# Replacement Series for a Nanobody Against UDP-Glucose Dehydrogenase

The target is UDP-glucose dehydrogenase from Bacteroidota; the sequence shown may be a single domain of it.

Target sequence: MNKDKIAVIGLGYVGLPLARLFATKFNVVGFDINQSRIEALSNGIDATLEVEEEVLKSVLKTSQNDENGLICSSNLDDIKDCNYYIITVPTPIDKNNRPDLTPLYKSSETVAKVLKKGDIVIYESTVYPPV

Starting nanobody, numbered sequentially along the chain: EVQLVESGGGLVQAGGSLRLFCAASGFTIGDYLTAWLRQAPGKRREWVALILRIGLTAYADSVKDRFTISRDNAKNTVSLQMNSLKPEDTAIYFCARRENNGGDLWGQGTQVTVSS

Structure prediction before any mutation:
């Protein structure tokens, strides 16, 4: 059993396939603030069509445990015990042709609420490298 | 002039091995998430393997323990070692630089055919 626990922050069209693939080897929590997205994903439904229902269901868990697999959640308490936080939120172009960093800042604030010494934060958004 | 070029595909008998290469030009491959995806005839494109900027890897269940993704930053390449190949692995294999801001970059693909 792998002892690492991974939070994937942002379950968009890159974040969900990433979380699903890591869930074959790790204990993964997919975190997103969109409650209706979380409800759909927990039932195996990916509206972005990046992950087929059968594939998603193959890694979904029904409860938190130490086994490999994926729990989708909008609850901060579900990610507080993770030791890796992978941020995959978008950095869209705003109406002034500048990157909109609001999702990145908000996700960083969310992670900061639960971050512990020794945890690793990984930014997979290529517009804003980690400090 | 940013591009990815796949190579290493071909015909192989079941149980055999192939190594695919993905060469990046115009950018540093280690600065991005790189993935291998594949598309079999009549099927949707599926994620096969990925490697994060920090070197962590993940695999689809169907290829776990048979395929290994790796990155050579000095050569600016990502590779996929494919062992114990099955006819079900027959597909066009693509490497991709995936970005959340919609700047995905794809290679043209390389054909892998596994005969029984």
């Amino acid at each position: 059993m792998n002892k690492d626990k991974i939070a994937v922050i942002g379950l968009g069209y890159v974040g969900l396939p990433l979380a699903r693939l890591f869930a074959t080897k790790f204990n993964v929590v997919g975190f997103d603030i969109n409650q209706s997205r979380i409800e759909a994903l927990s039932n195996g439904i990916d509206a972005t069509l990046e992950v087929e229902e059968e594939v998603l269901k193959s890694v979904l868990k029904t409860s938190q445990n130490d086994e490999n697999g994926l729990i989708c959640s909008s609850n901060l308490d579900d990610i507080k015990d993770c030791n890796y936080y992978i941020i995959t939120v978008p950095t869209p172009i705003d109406k002034n042709n500048r990157p909109d960093l609001t999702p990145l800042y908000k996700s960083s604030e969310t992670v900061a609420k639960v971050l512990k010494k020794g945890d690793i934060v990984i930014y997979e958004s290529t517009v804003y490298p980690p400090v | 002039e940013v591009q990815l070029v796949e190579s290493g595909g071909g015909l192989v008998q079941a149980g055999g091995s192939l190594r695919l290469f993905c060469a990046a030009s115009g950018f540093t491959i280690g600065d991005y998430l790189t993935a291998w995806l594949r598309q079999a005839p009549g099927k949707r494109r599926e994620w096969v393997a990925l490697i994060l900027r920090i070197g962590l890897t993940a695999y689809a269940d169907s290829v776990k323990d048979r395929f290994t993704i790796s990155r050579d930053n000095a050569k600016n390449t990502v590779s996929l070692q494919m062992n114990s190949l099955k006819p079900e692995d027959t597909a066009i294999y693509f490497c991709a630089r995936r970005e959340n801001n919609g700047g995905d970059l794809w290679g043209q693909g390389t054909q892998v055919t596994v005969s029984s």

All structures and outcomes below are computed, not measured: they are what a structure prediction model leads one to expect, and real binding may differ.

## 1. R53Y + R98F + D104V

The first design replaces three polar residues of the starting nanobody. In CDR2, the side chain of Arg53 hydrogen-bonds to the backbone of target Tyr123, while its own backbone bonds to target Glu124. In CDR3, Arg98 lightly touches target Tyr13 and Glu50, and Asp104 grazes Tyr13.

As a result of R53Y + R98F + D104V, predicted affinity toward the target is lost, and the starting nanobody remains the running best. The model no longer places the binder with confidence, so no new contacts can be read. One likely factor is the removal of two positive charges from a region containing Glu50 and Glu124, though the three replacements cannot be separated.

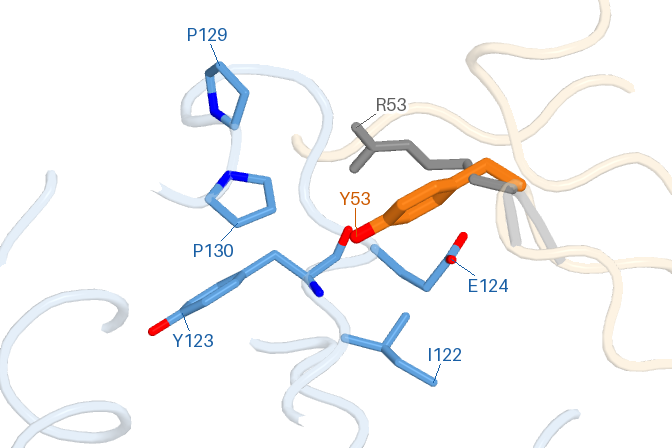
R53Y laid onto the earlier design's pose, with the old side chain in gray, the new one in orange and target residues, including Tyr123 and Glu124, in blue. Each close-up shows one of several predicted models, with close polar atoms joined by dashes; the discussion ignores those that don't recur across predictions.

## 2. G102I

Gly102 lies in CDR3, where it makes only slight contact with target Tyr13. The replacement puts a branched, greasy side chain where there was none.

As a variant of the running best, G102I is predicted to be a weaker binder of the target, and it is not carried forward. The binding pose becomes uncertain, leaving no contacts to compare. Presumably the added bulk is poorly accommodated in this part of the loop.

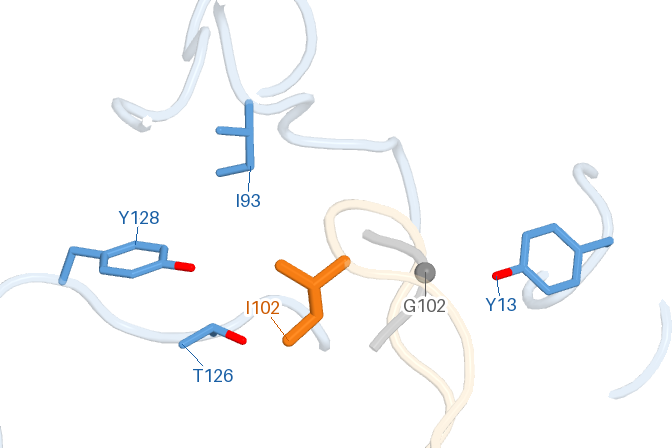
G102I, drawn with target residues Tyr13, Ile93, Thr126 and Tyr128.

## 3. N101W

Asn101, also in CDR3, has light contacts with target Thr91, Thr126 and Val127. Tryptophan exchanges this small polar side chain for the largest aromatic one.

Seemingly, the N101W variant's predicted affinity for the target, compared with that of the running best, is lower. The starting nanobody is kept. Again the model settles on no reliable placement; the size of the indole is a plausible cause, but no contact confirms it.

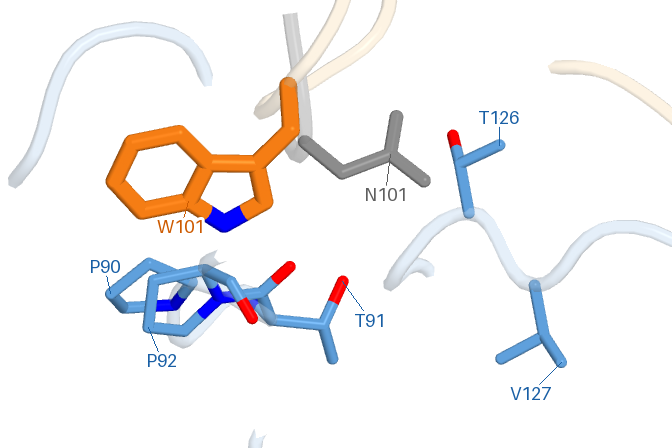
N101W, drawn with target residues Pro90, Thr91, Pro92, Thr126 and Val127.

## 4. A58G

Ala58, in CDR2, packs its methyl group against target Leu21 and Phe22. Glycine removes that group.

A58G was evaluated for its effect on binding to the target, and the predicted call is favorable; the design becomes the running best. Gly58 keeps only slight contact with Leu21 and Phe22. Elsewhere, Leu52 now packs on target Leu18, Lys64 on Lys25, and the backbone of Gly102 hydrogen-bonds to Tyr13, while Leu33 and Glu99 lose their packing on Glu124 and Thr126. The gain may come from a closer fit once the methyl group is gone.

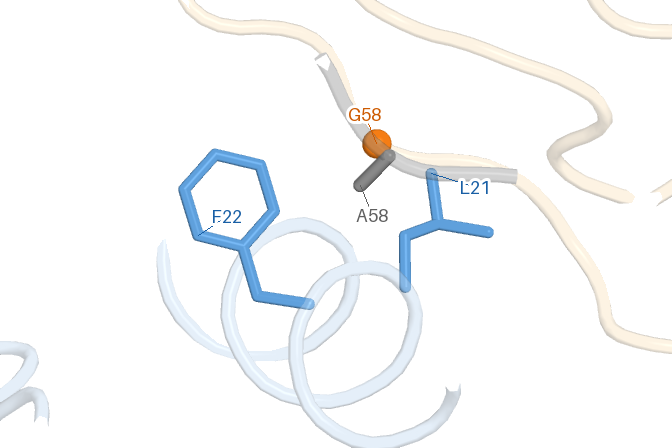
A58G, drawn with target residues Leu21 and Phe22.

## 5. G58A + R98L + D104Y

This design restores Ala58 and alters two CDR3 residues. In the running best, Arg98 packs on target Tyr13 and forms a salt bridge with Glu50; Asp104 hydrogen-bonds to Tyr13 and packs on it. Gly58 only skims Leu21 and Phe22.

Against the target, the G58A + R98L + D104Y form is predicted to perform worse than the running best, which therefore stands. Ala58 regains its packing on Leu21 and Phe22, Leu98 packs on Val14, and Tyr104 hydrogen-bonds to the backbone of Tyr13. Asn100 gains contacts with Thr126, but Trp47 loses a hydrogen bond to Glu50 and Lys64 its contacts with Thr24 and Lys25. Leucine cannot replace arginine's charge pairing with Glu50, a likely cost, although the three effects remain entangled.

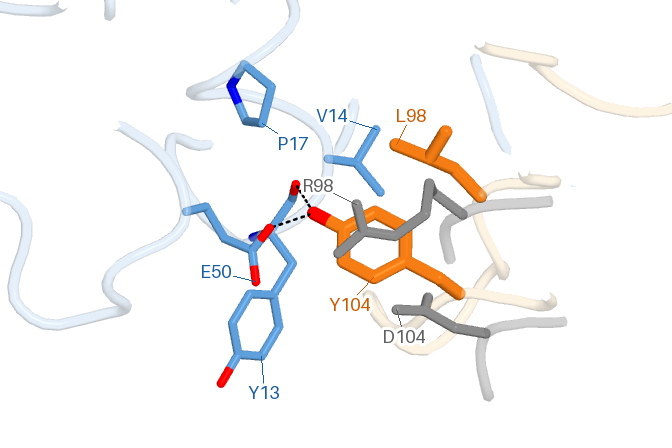
D104Y and R98L, drawn with target residues Tyr13, Val14, Pro17 and Glu50.

## 6. Y59T

Tyr59, at the end of CDR2, hydrogen-bonds to target Thr24 through its backbone. The replacement trades a large aromatic side chain for a small polar one.

Provided Y59T is present, the binder's hold on the target is expected to stay as it was; the running best is retained. Thr59 makes the same backbone hydrogen bond, which probably explains why the side chain matters little here. Glu99 gains a hydrogen bond to Tyr128, and Lys64 loses its packing on Lys25.

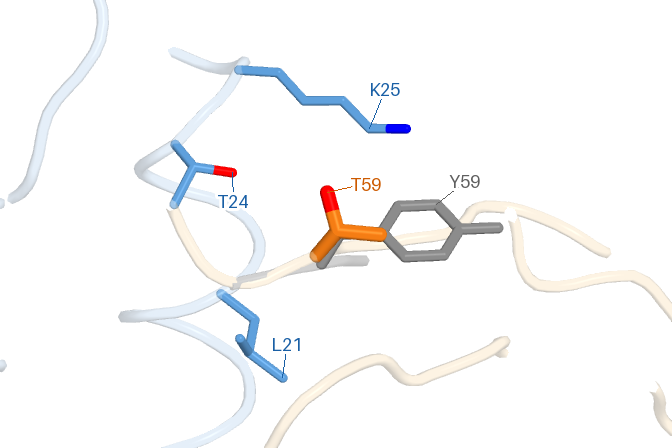
Y59T, drawn with target residues Leu21, Thr24 and Lys25.

## 7. T57Y

Thr57, in CDR2, makes slight contact with target Phe22. Tyrosine offers far more surface, with Lys25 and Phe26 nearby.

As a result of T57Y, predicted affinity toward the target is lost, and the design is set aside. Tyr57 only brushes Phe22, Lys25 and Phe26. Arg53 gains a salt bridge with Glu124 and Glu99 packs on Thr126, yet Lys64 loses its packing on Lys25 and Gly102 its backbone hydrogen bond to Tyr13. This mixed exchange does not clearly explain the result.

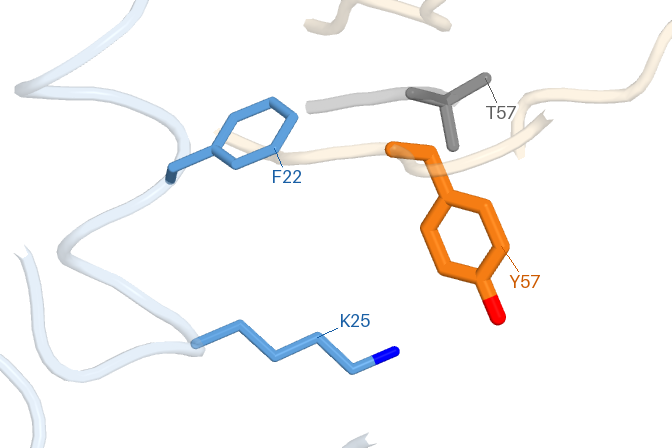
T57Y, drawn with target residues Phe22 and Lys25.

## 8. E99Q

Glu99 sits in CDR3 and hydrogen-bonds to target Tyr13 through its backbone. Glutamine has nearly the same shape but no charge.

As a variant of the running best, E99Q is predicted to be an equally effective binder of the target, and it is not carried forward. Gln99 keeps the backbone bond and also packs on Thr126, while Lys64 loses its packing on Lys25. The similar size and the unchanged backbone contact fit a neutral outcome.

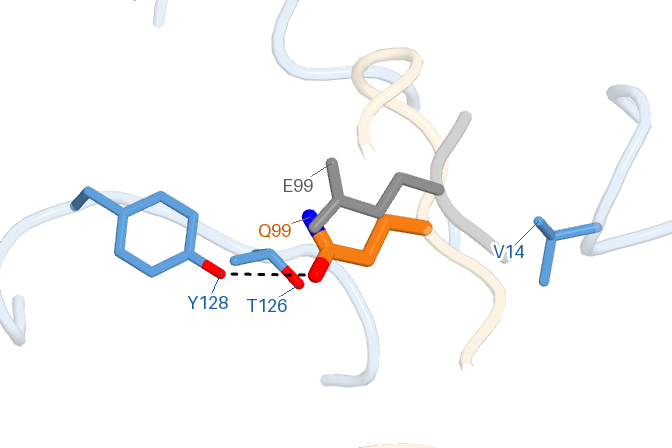
E99Q, drawn with target residues Val14, Thr126 and Tyr128.

## 9. L33S + G58R + Y59V

Leu33, in CDR1, lightly touches target Val14, Leu18 and Glu124. Gly58 skims Leu21 and Phe22, and Tyr59 holds Thr24 through its backbone. The replacements bring a small polar residue, a long charged one and a branched aliphatic one.

Seemingly, the L33S + G58R + Y59V variant's predicted affinity for the target, compared with that of the running best, is far lower. The running best is unchanged. No dependable pose is produced. A bulky, positive Arg58 beside Leu21, Phe22 and Lys25 is a likely contributor, but no variant isolates it.

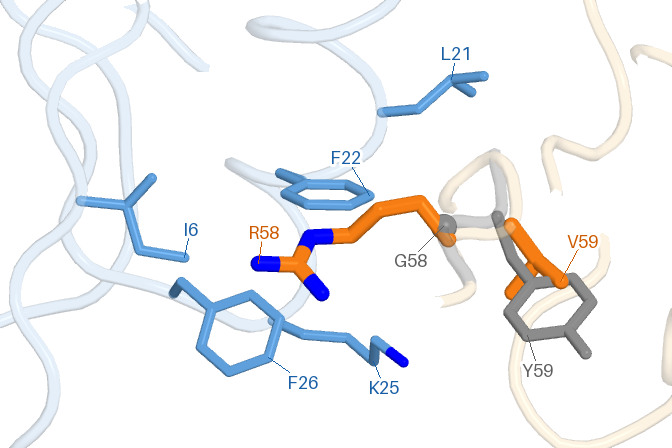
G58R and Y59V laid onto the earlier design's pose, with target residues including Leu21, Phe22 and Lys25.

## 10. Y32L + L50I + N100T

Tyr32, in CDR1, packs on target Thr126. Leu50, in CDR2, packs on Leu18, Leu21 and Phe22. In CDR3, the side chain of Asn100 hydrogen-bonds to the backbone of Val14 and Thr88 and packs on Val14 and Pro90.

Y32L + L50I + N100T was evaluated for its effect on binding to the target, and the predicted call is favorable; all three replacements enter the running best. Leu32 touches Thr126 only lightly, and Ile50 keeps all of Leu50's packing. Thr100 packs on Val14, Thr88 and Ser125 and hydrogen-bonds to Thr91 and Thr126. Glu99 now packs on Thr126 and hydrogen-bonds to Tyr128, and Leu52 reaches Ile86. The new bonds at Thr100 may help, but the credit cannot be divided.

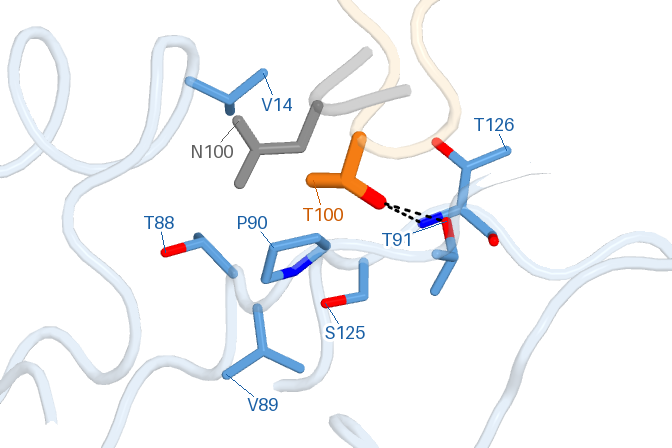
N100T, drawn with target residues including Val14, Thr88, Thr91, Ser125 and Thr126.

## 11. E99Q

The replacement from design 8 returns in the new background. Glu99 now packs on target Thr126 and hydrogen-bonds to Tyr128, besides its backbone bond to Tyr13.

Against the target, the E99Q form is predicted to perform far worse than the running best, which keeps Glu99. The placement is no longer trustworthy, so the fate of these contacts is unknown. Glutamine can also hydrogen-bond, and the same replacement was neutral before; the contacts do not explain so large a drop.

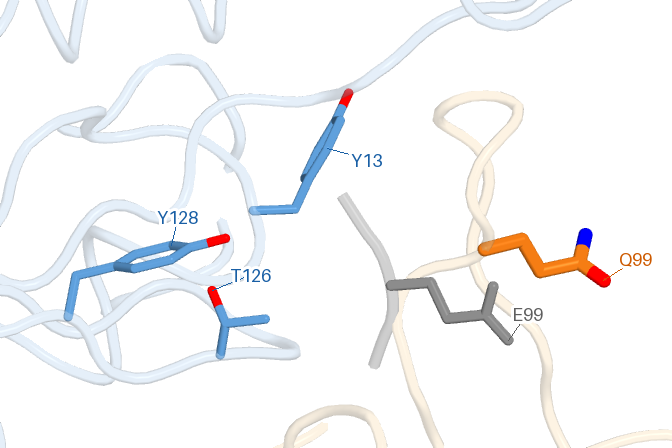
E99Q, drawn with target residues Tyr13, Thr126 and Tyr128.

## 12. L52V + T57Y + Y59T

All three positions are in CDR2. Leu52 packs on target Leu18, Phe22, Ile86 and Glu124. Thr57 grazes Phe22 and Phe26. Tyr59 makes backbone hydrogen bonds with Leu21 and Thr24.

Provided L52V + T57Y + Y59T is present, the binder's hold on the target is predicted to tighten, and all three replacements are carried forward. Val52 gives up only Ile86. Tyr57 packs on Lys25 and hydrogen-bonds to it, and Thr59 keeps the bond to Thr24 but not that to Leu21. Ile54 and Leu56 both gain packing on Tyr84, and Arg98 bonds to the backbone of Tyr13; Glu99 loses its bond to Tyr13, and Thr100 its bonds with Thr91. Tyr57's firmer contact with Lys25 may contribute, but T57Y alone was unfavorable in design 7, so its value seems to depend on its surroundings.

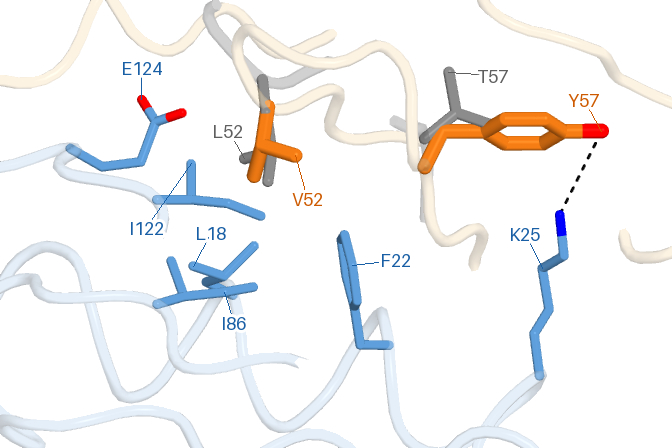
L52V and T57Y, drawn with target residues including Leu18, Phe22, Lys25, Ile86 and Glu124.

## 13. E99Q

The same replacement is made once more, on the updated CDR2. Here Glu99 packs on target Thr126 and Tyr128 and hydrogen-bonds to Tyr128.

As a result of E99Q, predicted affinity toward the target is gained, and Gln99 joins the running best. It keeps the packing on Thr126 but loses Tyr128. In return, Leu32 packs on Glu124, and Thr100 packs on Pro90 and recovers its backbone bond with Thr91. Loss of charge alone cannot account for three different outcomes at this position; the surrounding sequence appears to decide.

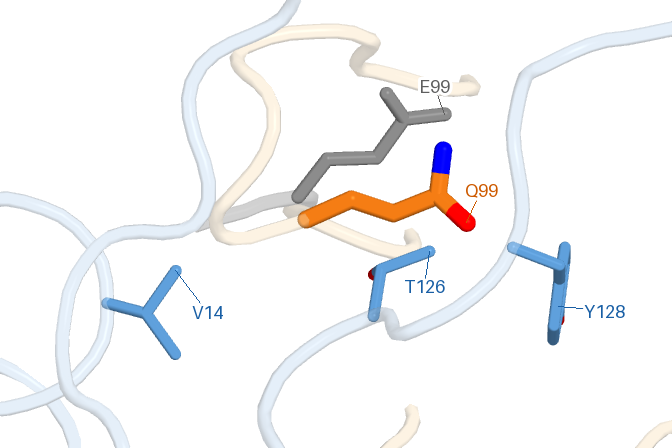
E99Q, drawn with target residues Val14, Thr126 and Tyr128.

## 14. I54A + L56V + N101F

In CDR2, Ile54 packs on target Tyr84 and Ile122, and Leu56 on Phe22 and Tyr84. In CDR3, Asn101 packs on Ile93 and Thr126. The design trims the first two side chains and enlarges the third.

As a variant of the running best, I54A + L56V + N101F is predicted to be a far weaker binder of the target, and it is rejected. The model offers no firm pose. Smaller side chains at 54 and 56 would be expected to cover less of the greasy surface, but the part played by each replacement is unresolved.

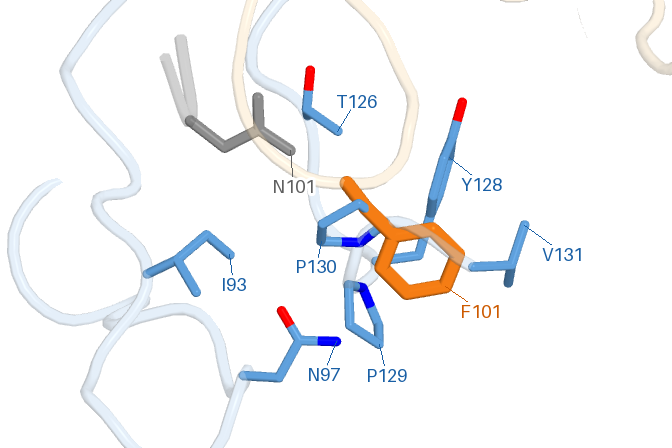
N101F laid onto the earlier design's pose, with target residues including Ile93, Thr126 and Tyr128.

## 15. G58A

This design tests alanine at position 58 in the current background, where Gly58 only skims target Leu21 and Phe22.

Seemingly, the G58A variant's predicted affinity for the target, compared with that of the running best, is the same, and Gly58 is kept. Ala58 packs on Phe22 and Lys25, Gln99 regains a backbone bond to Tyr13, and Asn101 bonds to the backbone of Tyr128, while Lys64 loses its bond to the backbone of Thr24. These gains and losses may roughly cancel.

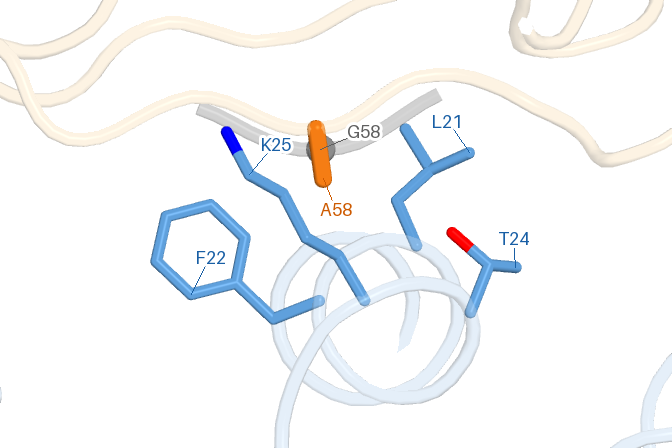
G58A, drawn with target residues Leu21, Phe22, Thr24 and Lys25.

## Overall best

The overall best is design 13, which differs from the start by Y32L + L50I + L52V + T57Y + A58G + Y59T + E99Q + N100T and is predicted to bind far more strongly.

Final sequence: EVQLVESGGGLVQAGGSLRLFCAASGFTIGDLLTAWLRQAPGKRREWVAIIVRIGLYGTADSVKDRFTISRDNAKNTVSLQMNSLKPEDTAIYFCARRQTNGGDLWGQGTQVTVSS

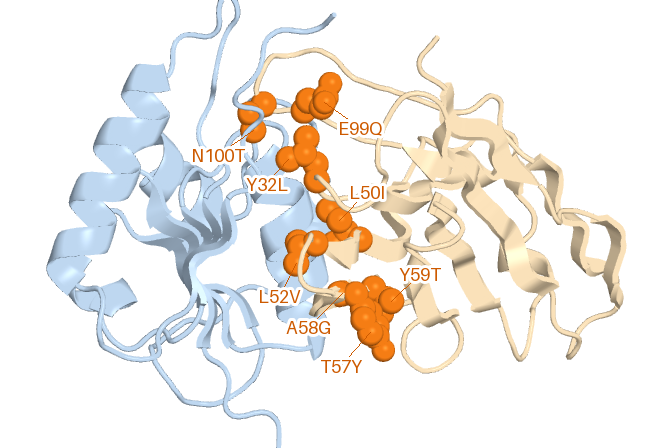
The whole final complex, with the target in pale blue, the binder in pale orange and the side chains that differ from the start as orange spheres.

## What this target wants from a binder

The predictions favor a greasy CDR2 set against target Leu18, Leu21, Phe22, Tyr84 and Ile122. Binder positions 50, 52, 54 and 56 carry this patch with aliphatic side chains. Isoleucine at 50 and valine at 52 both arrive in favorable combinations, whereas trimming 54 and 56 occurs only in a strongly unfavorable one.

Position 58 favors a very small residue: glycine helps early on, alanine later matches it, and arginine appears only in a failed combination. Position 59 needs mainly its backbone bond to Thr24, and threonine suffices. Tyrosine at 57 is best treated as conditional, unfavorable alone but part of a favorable trio.

Around target Tyr13, Glu50 and Glu124, the predictions favor polar and charged side chains: Arg53, Arg98 and Asp104. Every design that replaces any of them fares worse, though always in combination.

In CDR3, threonine at 100 suits the polar edge formed by Thr88, Thr91, Ser125 and Thr126, with its own share of the gain unproven. Position 101 favors modest size: tryptophan alone is unfavorable, and phenylalanine appears only in a failed trio. Gly102 is best left without a bulky side chain. Position 99 should be retested whenever its neighbors change, since glutamine there is predicted to be neutral, harmful or helpful depending on the background.